Designing a minibinder against a DUF6482 family protein

The target is a DUF6482 family protein from Dongshaea marina.

Target sequence: MQLSQFLNWADHGGHPPCYLMRCAEGLGYALEVEVHHHIEPVIDKKGTPYRFDSLDQAEHFLKKHGIHKAELILSLPYDEMVGEAIQQGEGQQTIPLQF

Starting binder: SEKELAREITRAIKNFAKIPHKQSAKLLKETLKDIFKQAPPKEAIKVIKRVKKNLKKAIKKANKKAKKFYEEILEALDELLEKAKKKAAQ

The predicted pose of the binder on its target:
Amino acid sequence: MQLSQFLNWADHGGHPPCYLMRCAEGLGYALEVEVHHHIEPVIDKKGTPYRFDSLDQAEHFLKKHGIHKAELILSLPYDEMVGEAIQQGEGQQTIPLQF
Amino acid sequence: SEKELAREITRAIKNFAKIPHKQSAKLLKETLKDIFKQAPPKEAIKVIKRVKKNLKKAIKKANKKAKKFYEEILEALDELLEKAKKKAAQ
């Protein structure tokens, strides 16, 4: 979803279901949104995923647009779990945040 | 609620402890620092204490690898608890 579409949805009382993606190897948090039962990235005009350097930055941005909750997703790099029996989904956990 | 947040954090820690990995411990510690850095200090104290209580129970039934993982997270939570207590005293 384009950032402008996301903001238009949020600013008109839409309450977009927001997710903040944190990967073990990545820095910061990527903004994502649920649309039609799928989570997709929020992207800028150049197609770059919209990111925050901290949860504080993400929460202030979302609050500014009337959003007071998000699901924090913690994701492990799947390819580094060699030699152990790992079920799909155990490398990713969610923590609901309210702010 | 503070109870709900503590429950969800505990669940995430326990799920990662099933297949303990150096990067999962690092990821959790960094994320917990972010969650509690900007939280109101009195709320942070309550949530941290609840998570610590839950992990101490989980250690009693944990295998060697999971126990070591929980102990590493508990050490990080002790540091965060001390920081939150100092902020609450200001």
């Amino acid at each position: 979803m384009q950032l402008s579409q996301f903001l238009n949805w949020a600013d008109h009382g839409g309450h977009p279901p927001c997710y903040l993606m944190r990967c073990a190897e990545g820095l910061g948090y990527a903004l994502e949104v649920e649309v039609h039962h799928h989570i997709e990235p929020v992207i800028d005009k150049k197609g770059t995923p919209y990111r925050f350097d901290s949860l504080d930055q993400a929460e202030h941005f979302l609050k500014k647009h009337g959003i007071h909750k998000a699901e924090l997703i913690l994701s492990l790099p799947y390819d580094e779990m060699v030699g152990e029996a790992i079920q799909q989904g155990e490398g990713q956990q969610t923590i609901p945040l309210q702010f | 609620s503070e109870k709900e947040l503590a429950r969800e954090i505990t669940r995430a820690i326990k799920n990662f402890a099933k297949i303990p990995h150096k990067q999962s411990a690092k990821l959790l510690k960094e994320t917990l620092k972010d969650i509690f850095k900007q939280a109101p200090p009195k709320e942070a104290i309550k949530v941290i204490k609840r998570v610590k209580k839950n992990l101490k129970k989980a250690i009693k039934k944990a295998n060697k690898k999971a126990k070591k993982f929980y102990e590493e997270i508990l050490e990080a939570l002790d540091e965060l608890l001390e920081k939150a207590k100092k902020k609450a005293a200001q």

All structures and binding outcomes here are computational predictions, and none has been measured.

1. L27F is predicted to impair binding. In binder helix 2, leucine lies against target R22, A24 and L74. The phenylalanine keeps R22 and L74 but leaves A24, and binder S24 comes off target L76, suggesting that the larger ring fits poorly in this setting.

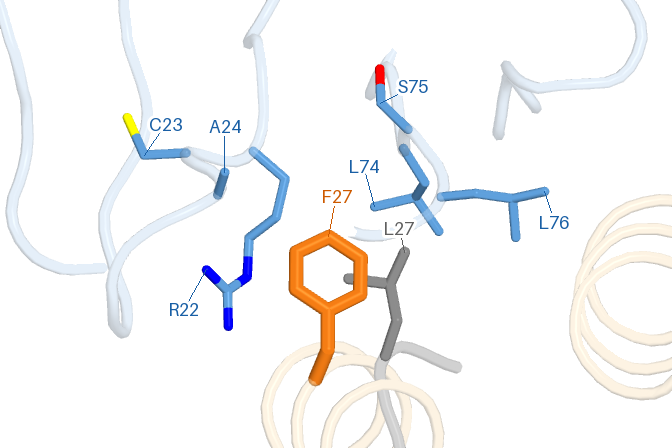
L27F beside target R22, A24 and L74, with the old side chain in gray, the new one in orange and target residues in blue. Only one of the repeated predictions is pictured each time, with dashes for its possible hydrogen bonds; only those that persist from model to model count as bonds in the text.

2. N15F+E30L+I35R underperforms the starting design by a wide margin in silico. In helix 1, F15 reaches target L76 and G91 but cannot keep asparagine's hydrogen bond to Q93. In helix 2, L30 gives up the salt bridge to target R22, and R35 brings a charge to a hydrophobic spot, leaving target L72 for L55. Any of these could contribute.

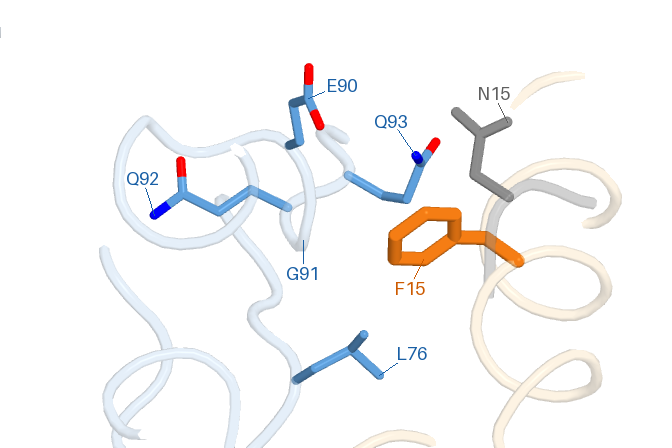
N15F with target L76, G91 and Q93.

3. Q38N is predicted to improve binding, and the mutant becomes the best design so far. Both amides rest against target D56 from helix 2, and the only new contact is between binder loop residue H21 and target L76. The shorter side chain may let the binder settle differently, but the contacts offer no clear explanation.

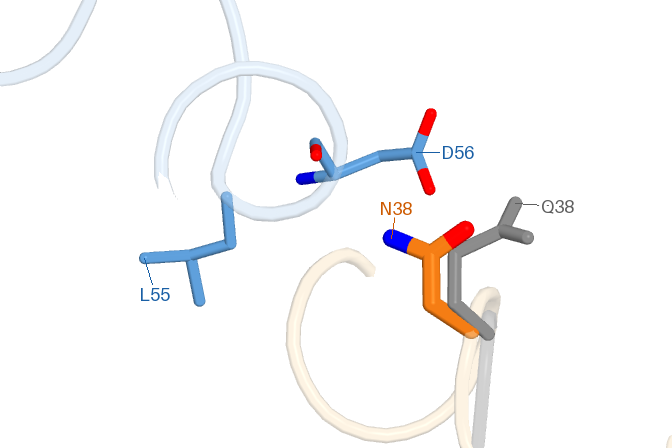
Q38N next to target L55 and D56.

4. E8L+R11K+L27H is predicted to destabilize the complex severely. No reliable pose emerges, so only the old contacts can guide us. In helix 1, E8 lay against target P96, while R11 hydrogen-bonded to target Q93 and the T94 backbone. L27 covered target A24 and L74, a nonpolar patch that may suit histidine poorly.

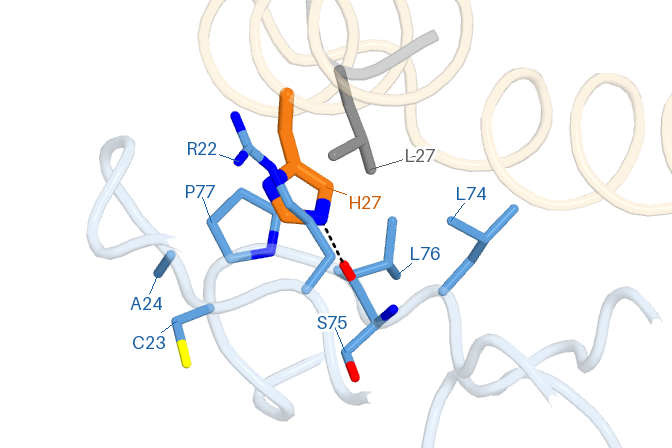
L27H near target R22, A24 and L74.

5. With L27I+E30R+N38A, predicted binding falls sharply, and again the binder cannot be placed with confidence. E30R puts a positive charge where glutamate paired with target R22, so repulsion is plausible. The other mutations reshape the side chain over target A24 and L74 and trim the one against D56.

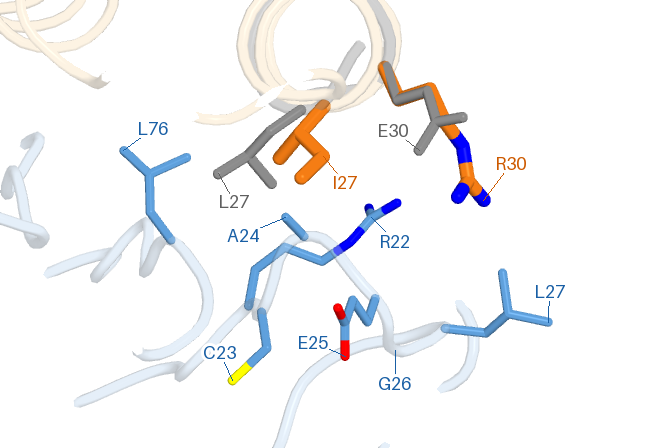
L27I+E30R laid onto the earlier design's pose, near target R22, A24 and L76.

6. L27F+T31V+N38I outperforms the best design so far in silico and replaces it. All three mutations are in helix 2. F27 now spreads over target R22, C23, A24 and L74, V31 offers L74 a methyl in place of a hydroxyl, and I38 extends beyond D56 to L55 and F99. Since L27F alone was unfavorable, its value seems to depend on its neighbors. The gain may come from a better hydrophobic fit along the helix, though no single mutation can be credited.

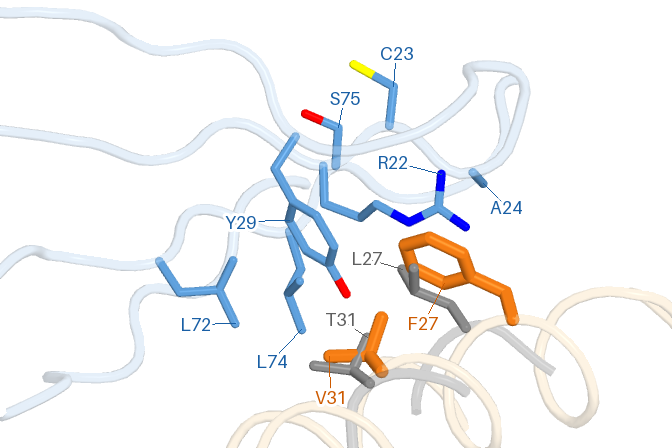
L27F+T31V with target R22, C23, A24 and L74.

7. A12E+F16M+H21K+F27M leaves predicted binding about the same and is not kept. In helix 1, E12 touches target L74 and I95, and M16 preserves phenylalanine's contacts with L74 and L76. K21 loses the loop's contact with target P77, and M27 holds only R22. Flexible, nonpolar methionine appears to be an acceptable stand-in for the rings here, although gains and losses could be cancelling.

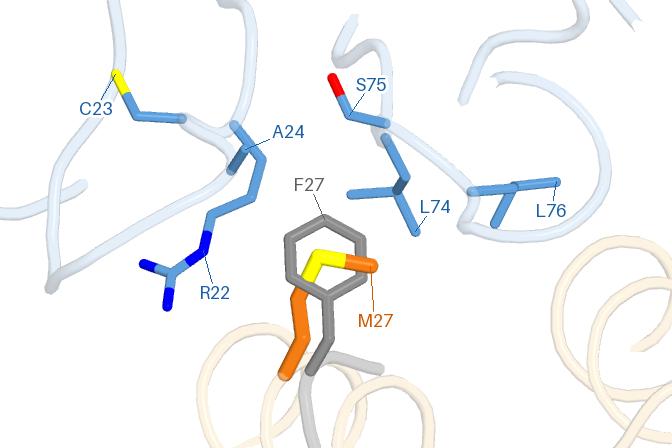
F27M facing target R22, A24 and L74.

8. A12T+V31L+D34V+I38N is predicted to weaken binding. The binder shifts, and helix 1 loses contacts with target P96. T12 gains a hydrogen bond to target Q93, and N38 bonds to E59 and the Q98 backbone while leaving L55. In helix 2, L31 moves from target L74 to L55 and L72, and V34 cannot make aspartate's hydrogen bond to Y29. The new polar contacts apparently do not repay the disturbed fit.

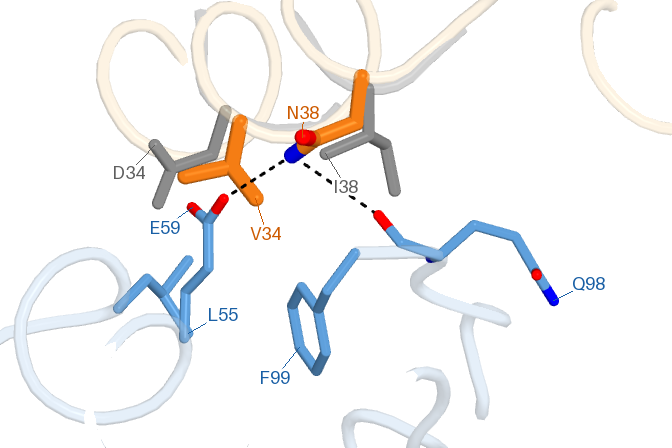
I38N+D34V near target L55, E59, Q98 and F99, with the old binder laid onto the new pose.

9. E8A+Q23E+S24V+K33R is predicted to stabilize the complex, making this the best design so far. The small A8 in helix 1 fits against target I95 as well as P96. At the start of helix 2, V24 packs on target L76, whereas serine only grazed P77. Binder F27 also reaches L76, and F16 regains target Q93. Positions 23 and 33 make no lasting target contact before or after, so closer nonpolar packing at 8 and 24 is the likelier explanation.

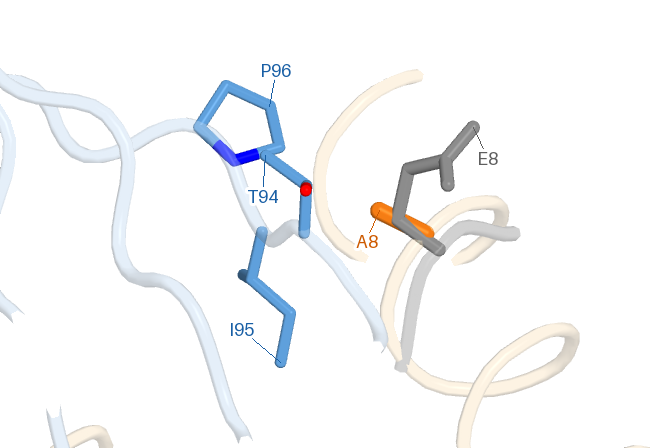
E8A against target I95 and P96.

10. N15R+H21I+F27H underperforms in silico. R15 trades the hydrogen bond to target Q93 for a salt bridge with E90, and I21 finds target Y78. H27, however, touches only P77, abandoning the patch from R22 to A24, L74 and L76 that phenylalanine covered. Binder V24 also leaves L76. As in mutant 4, a polar ring may be a poor match for this surface.

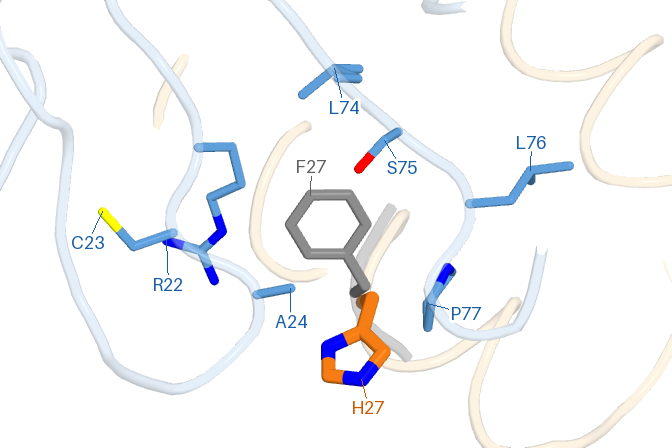
F27H with target R22, A24, L74, L76 and P77.

11. R11Q+N15Q+I19Y makes no appreciable difference to predicted binding and is set aside. Position 11 only brushes target Q93 either way, and Q15 still lies against Q93 without the hydrogen bond. In the loop, Y19 keeps target L76 and I86, loses M81 and hydrogen-bonds to E90. This looks like an even exchange.

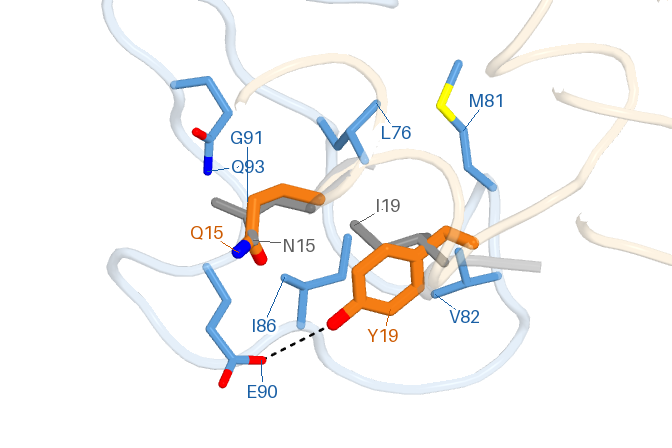
I19Y+N15Q among target L76, M81, I86, E90 and Q93.

12. L5E+A8L+F16L+D34E is predicted to impair binding greatly. The pose shifts and helix 1 loosens: E5 makes no stable contact, the bulkier L8 merely grazes target P96, and L16 keeps L76 but loses L74, G91 and Q93. E34 retains its charge yet loses aspartate's hydrogen bonds to target Y29 and the L55 backbone, suggesting that side-chain length matters there.

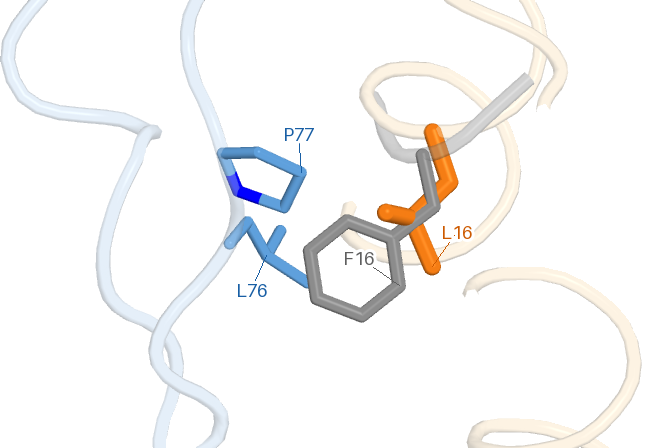
F16L near target L76 and P77, with the old binder laid onto the new pose.

13. P20G+H21S+E30D+E72D performs on a par with the best design so far in silico and is not adopted. Loop positions 20 and 21 had little or no target contact, and position 72 in helix 4 has none. More informative is D30, which loses the salt bridge to target R22 at no evident cost. That pairing seems dispensable, at least while the residue stays acidic.

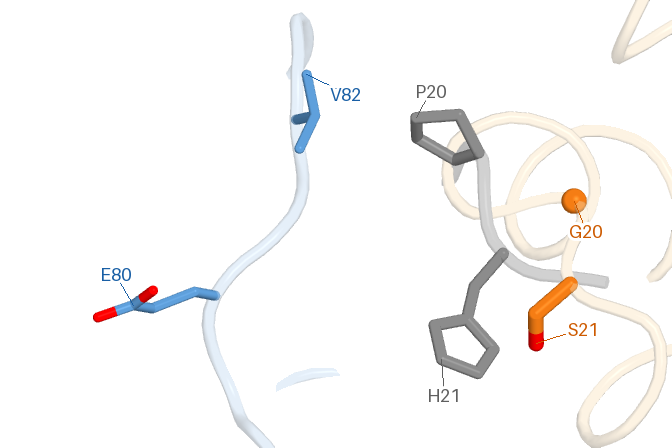
H21S+P20G near target E80 and V82.

14. K18R is essentially neutral for predicted binding, so lysine stays. The arginine, at the end of helix 1, does not maintain the salt bridge to target E90, and binder I19 slips off target L76. Because this is a single mutation, it suggests fairly directly that the bridge contributes little.

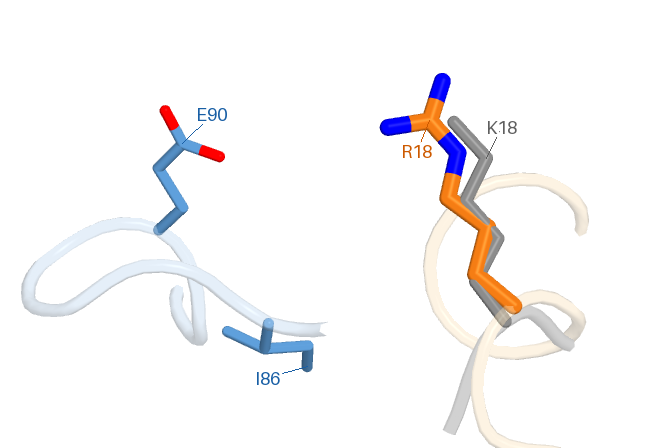
K18R beside target I86 and E90.

15. L5V+K18H+F27I+E30W falls far behind in silico. V5 remains at the fringe near target P96, and H18 loses E90. I27 touches only target A24, while W30 scarcely meets R22. Since both salt bridges were lost earlier without harm, the more likely causes are the poor coverage by branched isoleucine and the replacement of an acid with a bulky ring.

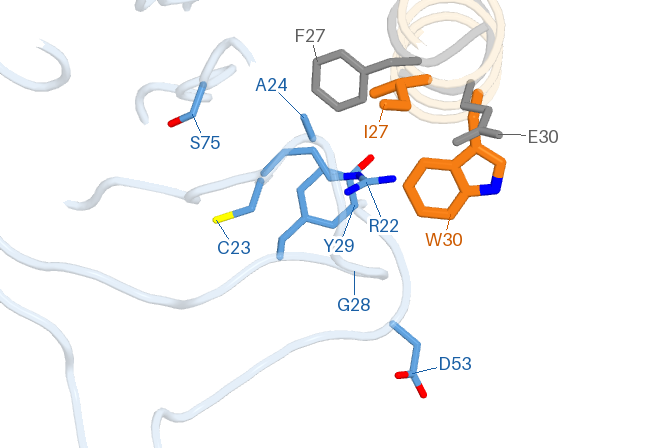
F27I+E30W near target R22, C23, A24 and Y29.

16. L5Y+F16Y+D34A+I38M is predicted to destabilize the complex. Several contacts look attractive: Y5 packs on target I95 and L97, Y16 keeps phenylalanine's partners and hydrogen-bonds to the L74 backbone, and M38 swaps D56 for E59 and L97. But A34 forfeits the hydrogen bonds to target Y29 and the L55 backbone. Their loss may outweigh the gains, though burying tyrosine's hydroxyl could also carry a cost.

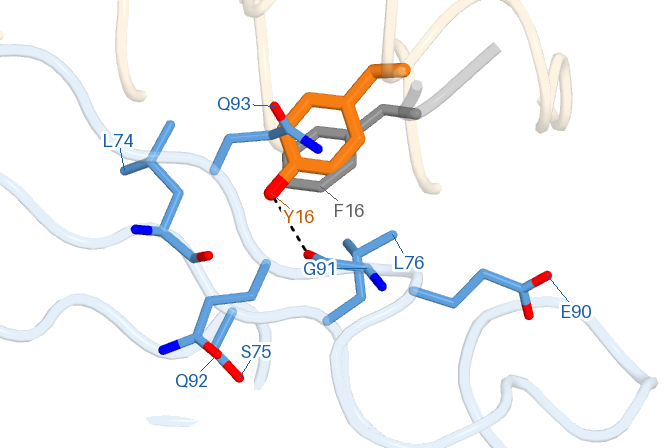
F16Y with target L74, L76, G91 and Q93.

17. For N15K+F16H+L28Y+E30Y, the prediction is much weaker binding. The binder changes pose, K15 loses the hydrogen bond to target Q93, and the more polar H16 lets go of L74 and G91. In helix 2, Y28 gains a hold on target L74, but Y30 hardly reaches R22. Reduced hydrophobic cover at 16 and removal of the acid at 30 are both plausible causes.

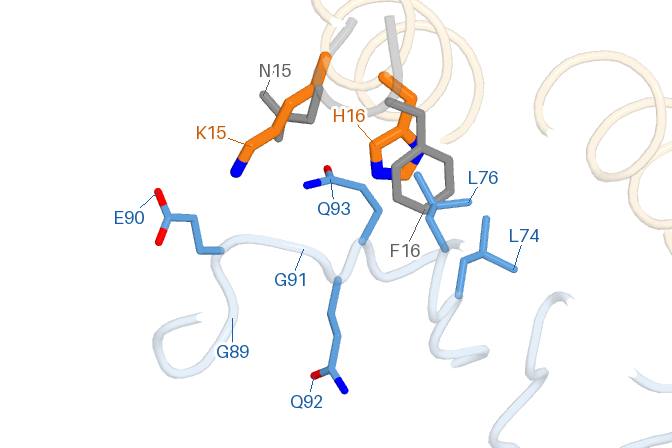
F16H+N15K near target L74, L76, G91 and Q93.

18. E4K+A12L+V31I+E72D underperforms in silico. K4 in helix 1 still touches target P96, and D72 stays clear of the target. The larger L12 adds target L74 and I95, and I31 adds R22 and Y29. Meanwhile binder I9 loses target I95, and I19 and V24 both lose L76. The extra bulk may prop the helices away from the surface.

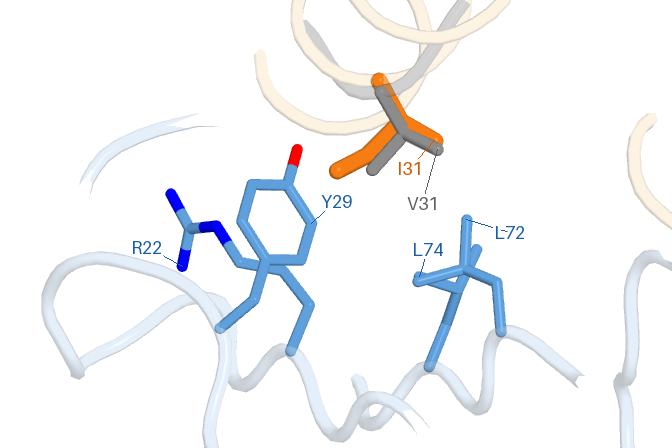
V31I among target R22, Y29, L72 and L74.

19. F16Y+K18F+F27S+I35L is predicted to destabilize the complex markedly. In a shifted pose, Y16 moves from target G91 and Q93 toward A24 and hydrogen-bonds to the S75 backbone. F18 makes no lasting contact, and L35 adds target L55 to L72 and I95. S27 hydrogen-bonds to target R22 and the A24 backbone, but those bonds probably cannot replace the ring's broad packing.

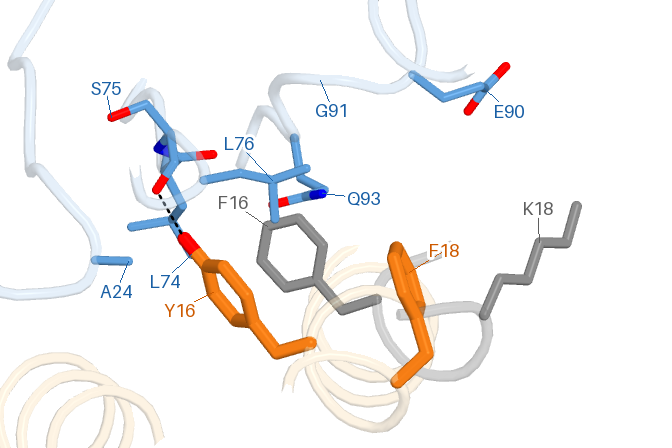
F16Y+K18F near target A24, L74, S75, L76 and E90.

The best design overall is mutant 9, which far outperforms the start in silico and has a confidently predicted interface. It carries E8A+Q23E+S24V+L27F+T31V+K33R+Q38I.

Final binder: SEKELARAITRAIKNFAKIPHKEVAKFLKEVLRDIFKIAPPKEAIKVIKRVKKNLKKAIKKANKKAKKFYEEILEALDELLEKAKKKAAQ

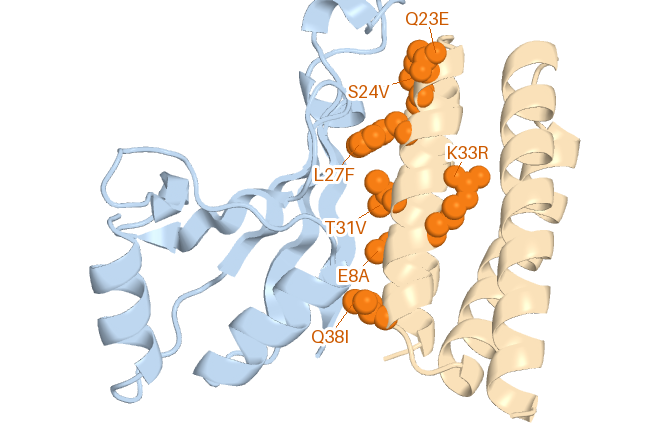
The final complex, with the target in pale blue, the binder in pale orange and side chains that differ from the start as orange spheres.

The predictions favor a binder that lays a close-fitting hydrophobic face over target L74 and L76. Binder F16 and F27 carry this center, supported by I19, V24 and V31. Methionine was tolerated at 16 and 27 together, whereas mutants with histidine at either, or serine or isoleucine at 27, fared badly. Alongside, the models favor small residues at 8 and 12, isoleucines at 9 and 35 against target I95, and I38 against target L55 and F99.

Among polar residues, D34 looks most worth keeping, for its hydrogen bonds to target Y29 and the L55 backbone. An acid is preferred at 30, near target R22, and an amide at 15, near Q93, while the salt bridges themselves and loop positions 20 and 21 appear forgiving. The predictions argue against extra bulk at 8 and 31, a positive charge at 30 or 35, and trading central packing for new polar contacts. Most of these preferences come from combined mutations, so they are firmer as a pattern than at any single position.